The target is a GntR family transcriptional regulator from Eubacteriales: MFSIDFRNPKPIYEQLSDSIEKLAIKGILKPDEQLPSVRQLAMELSINPNTIQRAYTALESKGITYSVKGRGSFICPNCKDAINNRLENIKNEIQKLVYEARDIGATDDLISSWIK

The starting binder is an antibody Fv: VH: DVQLQESGPSLVKPSQTLSLTCSVTGDYIRSDEWSWIRKFPGNRLEYMGYVLDPDDTDYNPSLKSRISITRDTSKNQYYLDLNSVTTEDTATYYCANNDRLYWGQGTLVTVSA VL: DIVLTQSPATLSVTPGNSVSLSCRASQSIDKILHWYQQKSHESPRLLIKYASKLESGIPSRFRGRGRGTRFRLSINSVETEDFGMYFCQQNDEQPYTFGGGTKLEIK

Predicted starting complex, target first:
């Protein structure tokens, strides 16, 4: 079950792809599970089919899904690898921001206090 | 409350470029299908195309050599340029969002010598 | 291109009576069809999306049905504000296309 927030400035296709990715990471959508067809999901969510296709294309490029010609889109068995890659990118961004904070005078105690 | 408002000249001479602006309030111009649609005299509607991102556009093949749709997110506007117009391009032009199905008020553009 | 054929071209009705408007697609578009009303000097007003889903703020006397290639818009007990043009639109396949319209007028 997906909901789209039309007031959210995030593009509709990103909202959808993020939702599906989250469900796959949590194991609610299981490895090799087939996603609904583009037309089916478009009707269910009242969203432009082209936008559903963009979400599916984004998921495939992230390695969350794979396509089988004539059969549709399926959850990749290795969604944990996608989680680890995303966490590694987040770690790198955090390290970059810590360097910037130190450069302007933040102490290690101050920076540590931001993490709880 | 989303509003789309077309602006630009109401009269354009043949062979010139028709340039229109769509100003959006109540929503953001991000990677949605921000489109132009026109209604000819006689009530025929024609989908012209959309811009999704700066290099991601789709145009009706009937217009692809003459049309350009662009956006400026800092101004929350998107634009239509239609080159080499003729009197057959006389129509009411609407901006619209194909994902959320919003339409603007429309602006009549007459192409006349 | 997907051709949408609307019929009749003009439909005359006495207020209080019910009408049904037809839209036929040249190939299956499943339920990816929308209905608009356009009165003189106004922008199109979305009535029904995805063949049968009533848009928020549209009176319940409007009802859509259909799937595949045949679609209908019904108006129960037509009111005086309902007169005008009605268009169907598909966005299943680019370029998106519109029907030629049905004019609903007072008998």
């Amino acid at each position: 079950m997906f909901s789209i927030d039309f007031r959210n400035p995030k593009p509709i296709y990103e909202q959808l792809s993020d939702s599906i990715e989250k469900l796959a990471i949590k194991g609610i959508l299981k490895p090799d599970e087939q996603l609904p067809s583009v037309r089916q999901l478009a009707m269910e969510l009242s969203i432009n089919p082209n936008t559903i296709q963009r979400a599916y294309t984004a998921l495939e490029s992230k390695g969350i899904t794979y396509s089988v010609k004539g059969r549709g889109s399926f959850i990749c068995p290795n969604c944990k690898d996608a989680i680890n890659n995303r966490l590694e990118n987040i770690k790198n961004e955090i390290q970059k921001l810590v360097y910037e904070a130190r450069d302007i005078g933040a102490t290690d105690d101050l920076i540590s206090s931001w993490i709880k | 409350d989303v509003q789309l408002q077309e602006s630009g000249p109401s009269l354009v001479k043949p062979s010139q470029t028709l340039s229109l602006t769509c100003s959006v309030t109540g929503d953001y111009i991000r990677s949605d299908e921000w489109s132009w649609i026109r209604k000819f005299p006689g009530n025929r509607l024609e989908y012209m195309g959309y811009v999704l991102d700066p290099d991601d556009t789709d145009y009706n093949p009937s217009l692809k050599s003459r049309i350009s749709i662009t956006r400026d997110t800092s101004k929350n506007q998107y634009y239509l340029d239609l080159n080499s117009v003729t009197t057959e391009d006389t129509a009411t032009y609407y901006c619209a969002n194909n994902d959320r199905l919003y339409w603007g008020q429309g602006t009549l553009v007459t192409v006349s010598a | 291109d997907i051709v949408l054929t609307q019929s009749p071209a003009t439909l005359s009705v006495t207020p209080g009576n019910s009408v049904s408007l037809s839209c036929r697609a040249s190939q299956s578009i499943d339920k990816i069809l929308h209905w608009y009303q356009q009165k003189s000097h106004e922008s199109p007003r979305l009535l029904i999306k995805y063949a049968s889903k009533l848009e928020s703020g549209i009176p319940s006397r409007f009802r859509g049905r259909g799937r595949g290639t045949r679609f209908r818009l019904s108006i129960n007990s037509v009111e005086t504000e309902d007169f005008g043009m009605y268009f169907c639109q598909q966005n299943d396949e680019q370029p998106y296309t519109f029907g030629g319209g049905t004019k609903l007028e007072i008998k």

The site spans a target loop from Phe6 to Pro11, the adjoining helical Ile12 and Tyr13, and a helix-loop-helix stretch from Arg39 to Arg54. Numbering is sequential along each chain, and residues without a chain label are the target's. All structures and outcomes here are computed predictions, untested by experiment.

In the first round, does light-chain Tyr50Pro + Asn91Ser push affinity up or down? The tyrosine rests on Ser46 and Ile47 and hydrogen-bonds to the Ile47 and Asn48 backbones, while the asparagine grazes Asn48 and Pro49.

Neither, the prediction suggests, so the starting antibody remains the working design. Proline lies against Met43 and Ser46, and serine hydrogen-bonds to Asn48, perhaps offsetting the lost bonds.

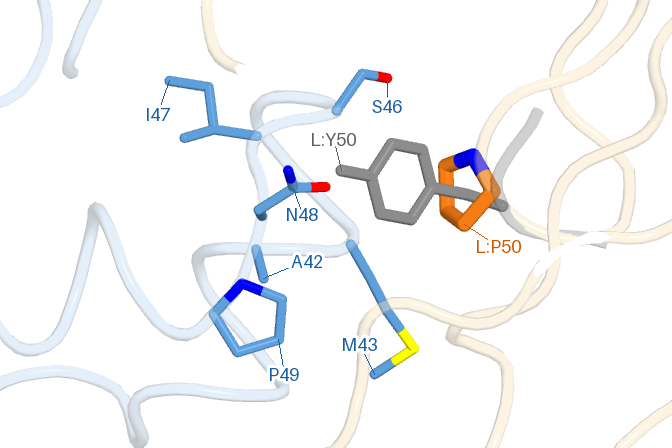
Light-chain Tyr50Pro near Met43, Ser46 and Ile47, with the old side chain gray, the new one orange and target residues blue. Here and below, any dashes link polar atoms that lie close in one sampled model; only those that persist from model to model count as bonds in the text.

Would heavy-chain Asp99Met, which replaces a hydrogen-bond partner of Thr51, help or hurt the interaction?

It is predicted to hurt badly, and no reliable complex emerges. Methionine probably suits this polar spot much less than a short carboxylate does.

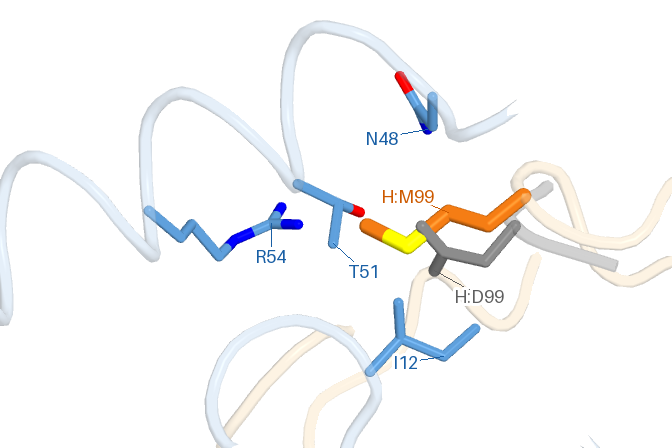
Heavy-chain Asp99Met, overlaid on the earlier pose, near Asn48 and Thr51.

Might heavy-chain Glu33Thr bind more poorly? The glutamate hydrogen-bonds to Asn48 and Asn50 and forms a salt bridge with Arg54.

Yes, far poorer binding is expected, and the antibody cannot be placed with confidence. Threonine is uncharged and likely too short to reach these partners.

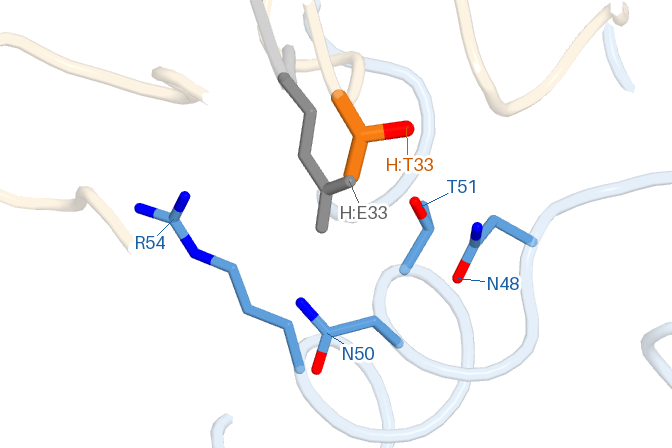
Heavy-chain Glu33Thr beside Asn48, Asn50 and Arg54.

What does heavy-chain Arg30Val + Leu101Pro do to complex formation? The arginine lies along Pro9 and Pro11, bonding to the Pro9 backbone; the leucine has no lasting target contact.

Complex formation is predicted to be favoured, and both substitutions are kept. Valine still touches Pro9 and Pro11, whose nonpolar rings plausibly suit it, while the new proline makes no steady contact. Heavy-chain Asp32 gains a hydrogen bond to the Ile12 backbone, and heavy-chain Asp56 a salt bridge with Arg54. Neither substitution can be credited alone.

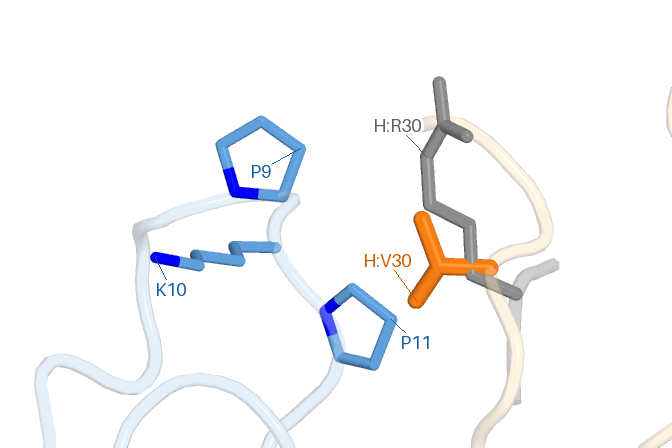
Heavy-chain Arg30Val beside Pro9 and Pro11.

Is heavy-chain Leu52Asn + light-chain Ile32Val + Tyr50Leu a stronger binder than the working design? The leucine touches Arg54, the isoleucine Arg39 and Pro49, and the tyrosine Ala42, Met43, Ser46 and the Ile47 backbone.

No, it is predicted to be much weaker, with no dependable pose. Trimming hydrophobic surface in several places may remove too much packing.

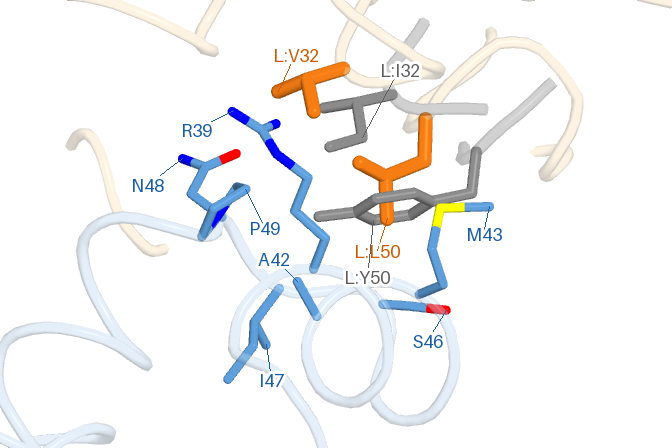
Light-chain Ile32Val + Tyr50Leu near Arg39, Met43 and Pro49.

Which way does light-chain Tyr50Pro alone move affinity, given the tyrosine's contacts with Ala42, Met43, Ser46 and Ile47?

In neither direction, as computed, and it is set aside. Proline meets Met43 and Ser46, while Asn48 trades its bond with heavy-chain Glu33 for one with the heavy-chain Asn98 backbone. The exchange appears roughly even.

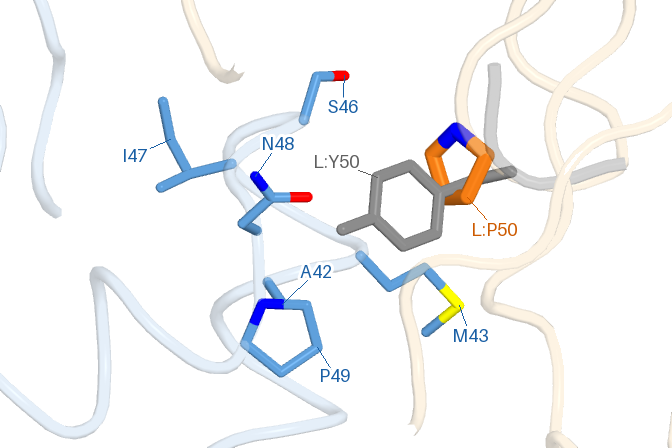
Light-chain Tyr50Pro beside Met43, Ser46 and Asn48.

Would heavy-chain Leu52Phe, enlarging a side chain that leans on Arg54, help or hurt?

Neither, really, in the prediction, so the working design stands. The ring reaches Tyr13 as well as Arg54, but that contact apparently adds little by itself.

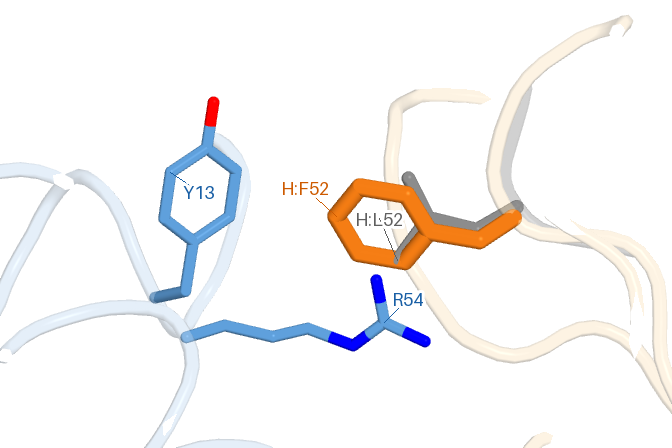
Heavy-chain Leu52Phe with Tyr13 and Arg54.

Might heavy-chain Leu52Phe + light-chain Tyr50Pro + Gln94Tyr weaken binding? The leucine meets Arg54, the outgoing tyrosine Ala42, Met43, Ser46 and Ile47, and the glutamine only brushes Asn50.

No, better binding is expected, and all three are carried forward. Phenylalanine and proline repeat their earlier contacts, and the new tyrosine lies against Asn50 and hydrogen-bonds to it. Since the other two are neutral singly, this tyrosine may make the difference, though it could depend on them.

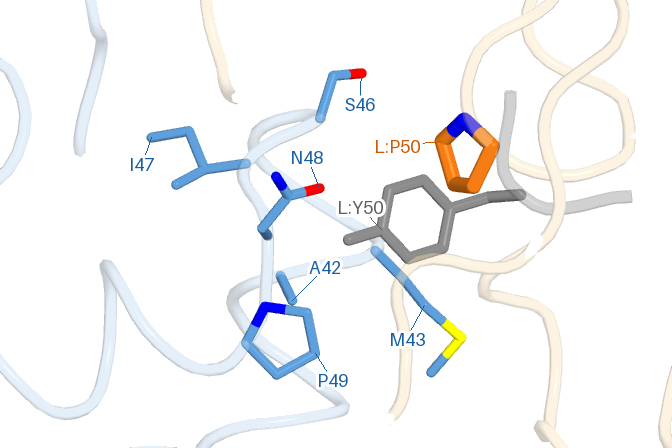
Light-chain Tyr50Pro near Ala42, Met43 and Ser46.

How does complex formation fare with heavy-chain Tyr50Val + Asn98Asp + Arg100Leu? The tyrosine hydrogen-bonds to Arg54, the asparagine's backbone to Asn48, and the arginine, which also touches Ile12, to the Phe6, Asn8 and Lys10 backbones.

It is predicted to be strongly disfavoured, leaving no trustworthy structure. Valine and leucine cannot make side-chain hydrogen bonds, a likely cause, although the added negative charge may also matter.

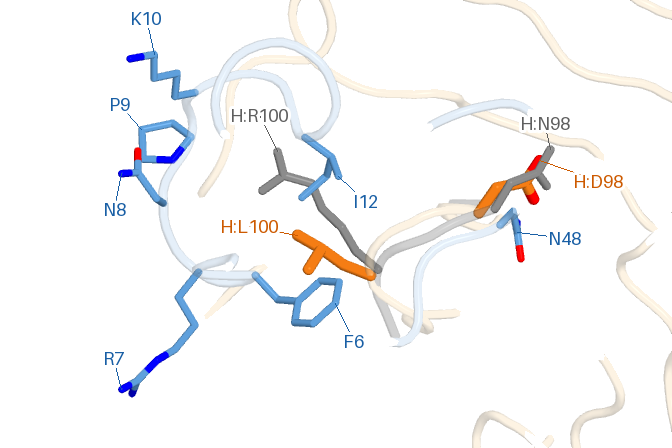
Heavy-chain Asn98Asp + Arg100Leu, overlaid on the earlier pose, near Phe6, Ile12 and Asn48.

Does heavy-chain Asp27Ser, changing a residue that rests on Pro9, give a stronger binder?

Yes, stronger by prediction, and it joins the working design. Serine scarcely reaches Pro9, but neighbouring heavy-chain Tyr28 now settles there. A smaller, uncharged residue may let the aromatic ring approach the proline.

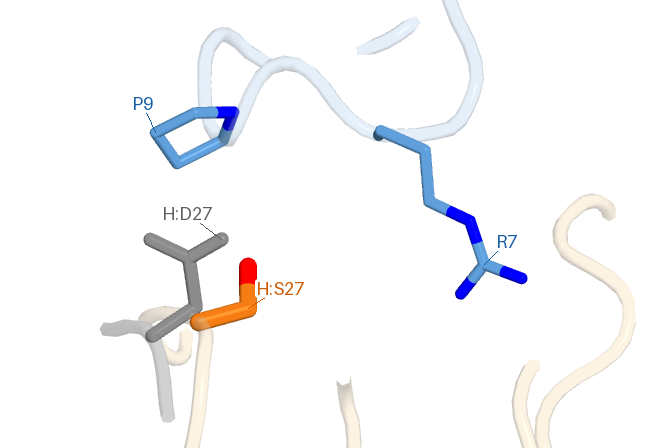
Heavy-chain Asp27Ser beside Arg7 and Pro9.

Does affinity rise or fall with heavy-chain Asp32Leu + Tyr102Phe + light-chain Asn91Ser? The old residues hydrogen-bond to the Ile12 backbone, the Phe6 backbone and Asn48, respectively.

Predicted affinity falls steeply. Serine keeps the Asn48 bond, but leucine merely touches Ile12, phenylalanine loses steady contact, and heavy-chain Tyr28 and Val30 leave the target's prolines. Losing the backbone bonds probably loosens the hold on that loop.

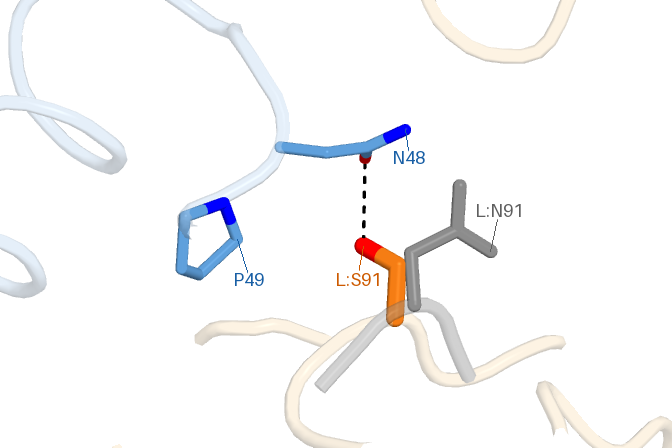
Light-chain Asn91Ser with Asn48 and Pro49.

Would light-chain Lys31Asn + Pro50Phe help or hurt, when both old residues sit against Met43?

It is expected to hurt. Asparagine only skims Met43, and although phenylalanine covers Ala42, Met43 and Ser46, heavy-chain Asn98 loses its bond to Asn48. The pair may shift the antibody at the expense of its central contacts.

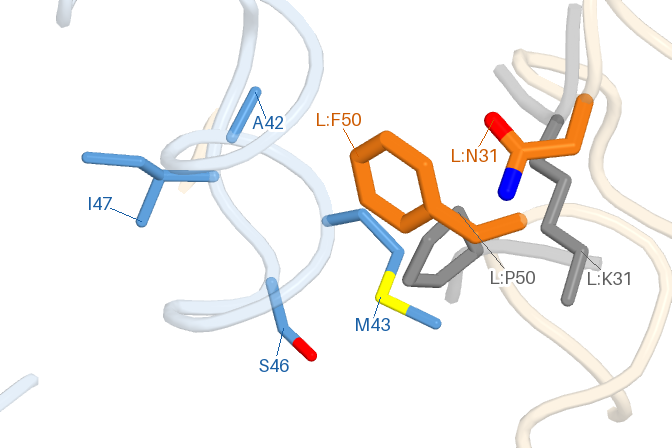
Light-chain Lys31Asn + Pro50Phe near Ala42, Met43 and Ser46.

Might heavy-chain Val30Glu + light-chain Pro50Tyr + Asn91Ser bind less well? Valine touches Pro9 and Pro11, proline touches Met43, and asparagine bonds to Asn48.

Yes, much poorer binding is expected. Tyrosine recovers its bond to the Ile47 backbone, but neither glutamate nor serine holds a steady contact. A carboxylate seems ill suited to the target's prolines, though its share of the loss is unknown.

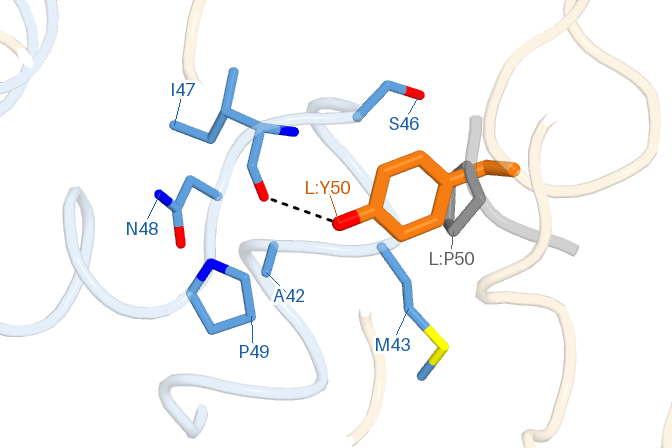
Light-chain Pro50Tyr beside Met43, Ser46 and Ile47.

What would you predict for complex formation with heavy-chain Ser27Lys + Tyr102Arg + light-chain Ile32Tyr? Serine grazes Pro9, the old tyrosine bonds to the Phe6 backbone, and isoleucine rests on Pro49.

It is predicted to be heavily disfavoured. The new side chains may crowd the interface, but without a credible pose the contacts cannot show why.

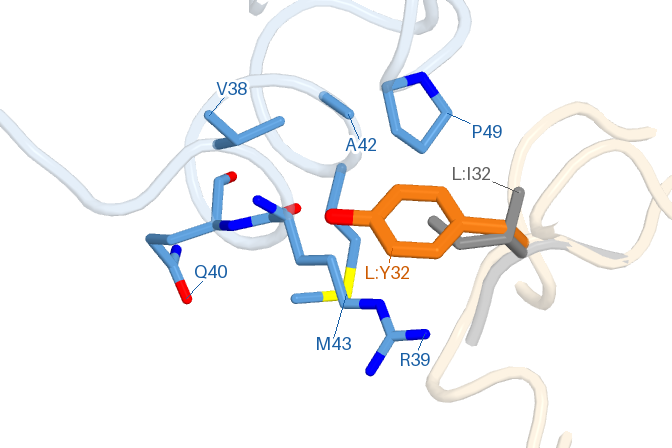
Light-chain Ile32Tyr, overlaid on the earlier pose, near Arg39 and Pro49.

Is heavy-chain Glu33Tyr + Tyr102Phe + light-chain Lys53Ser stronger than the working design? Glutamate engages Asn50 and Arg54, the old tyrosine the Phe6 backbone, and lysine Ser46 and the Glu44 backbone.

No, it is computed to be far weaker, and its placement is uncertain. Each substitution removes a bonding group, and the earlier threonine variant suggests that losing the glutamate could be enough.

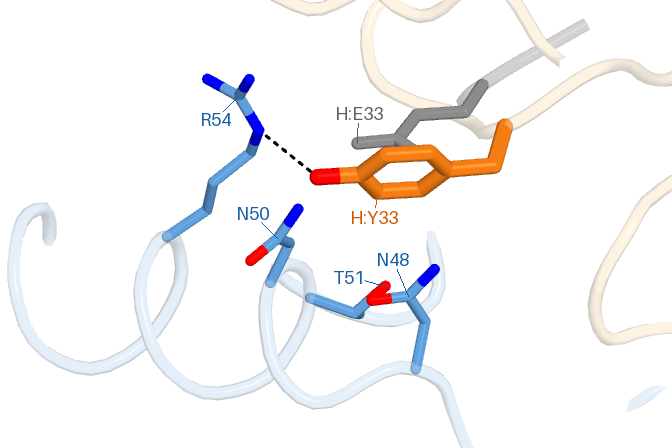
Heavy-chain Glu33Tyr with Asn50 and Arg54.

Does heavy-chain Tyr50Asp + light-chain Asp30His + Pro50Met send affinity up or down? Tyrosine bonds to Arg54, the old aspartate touches Arg39, and proline touches Met43.

Sharply down, as modelled. Histidine hydrogen-bonds to Arg39 and methionine spreads over Ala42, Met43 and Ser46, but the new aspartate finds no steady partner. The gains apparently cannot offset losses at Arg54, Pro9 and Asn48.

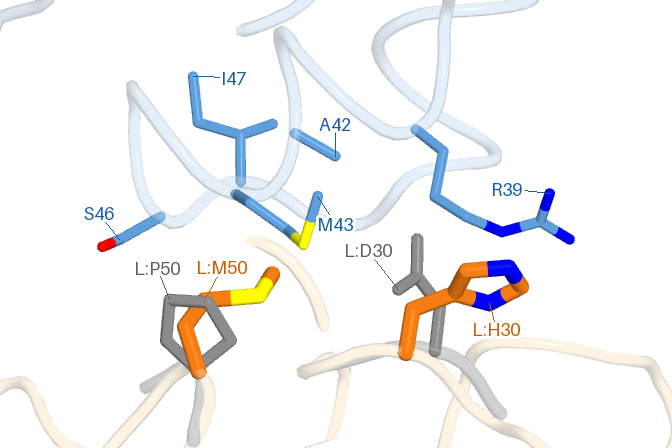
Light-chain Asp30His + Pro50Met near Arg39, Met43 and Ser46.

Would light-chain Pro50Val, replacing the ring that rests on Met43, help or hurt?

It is predicted to hurt. Valine only brushes Ala42, Met43 and Ser46, and the bond between heavy-chain Asn98 and Asn48 disappears. Proline's constrained backbone may support the arrangement that allows this bond.

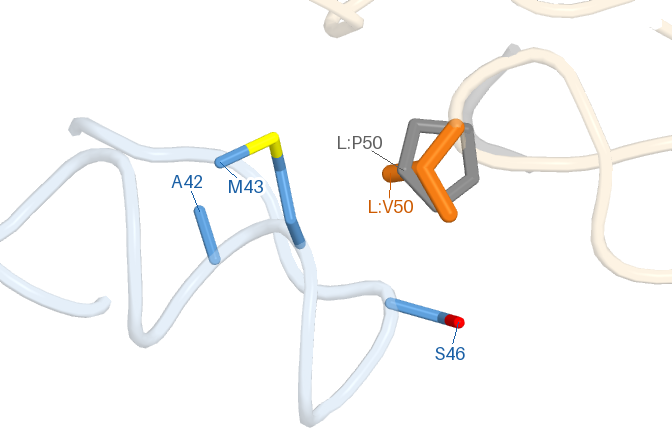
Light-chain Pro50Val beside Ala42, Met43 and Ser46.

Which design is best overall? It carries heavy-chain Asp27Ser + Arg30Val + Leu52Phe + Leu101Pro and light-chain Tyr50Pro + Gln94Tyr. Its interface is confidently modelled, and it is predicted to bind far better than the start.

Its sequence is: VH: DVQLQESGPSLVKPSQTLSLTCSVTGSYIVSDEWSWIRKFPGNRLEYMGYVFDPDDTDYNPSLKSRISITRDTSKNQYYLDLNSVTTEDTATYYCANNDRPYWGQGTLVTVSA VL: DIVLTQSPATLSVTPGNSVSLSCRASQSIDKILHWYQQKSHESPRLLIKPASKLESGIPSRFRGRGRGTRFRLSINSVETEDFGMYFCQQNDEYPYTFGGGTKLEIK

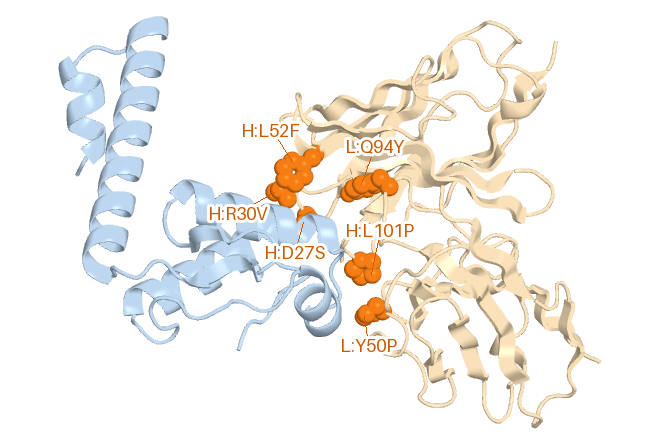
The final complex, with the target pale blue, the antibody pale orange and side chains that differ from the start as orange spheres.

What does this target want from a binder? The predictions most clearly favour acidic side chains at its polar centre: heavy-chain Glu33 for Asn50 and Arg54, and heavy-chain Asp99 for Asn48 and Thr51. On evidence from combined substitutions, they also favour aromatics nearby, with heavy-chain Tyr50 and Phe52 at Arg54 and light-chain Tyr94 at Asn50.

Along the stretch from Phe6 to Ile12, they favour nonpolar packing on the prolines by heavy-chain Tyr28 and Val30, a small neutral residue at heavy-chain position 27, and hydrogen bonds to the target's backbone from heavy-chain Asp32, Arg100 and Tyr102. Beside Met43, light-chain position 50 does better with proline than valine, although tyrosine matches proline in an earlier design.

The predictions argue against replacing the central acids or swapping hydrogen-bonding groups for nonpolar side chains at the target's Phe6 to Ile12 backbone. They also show no reward for broader contact around Met43 when it comes with losses at Asn48 or the prolines.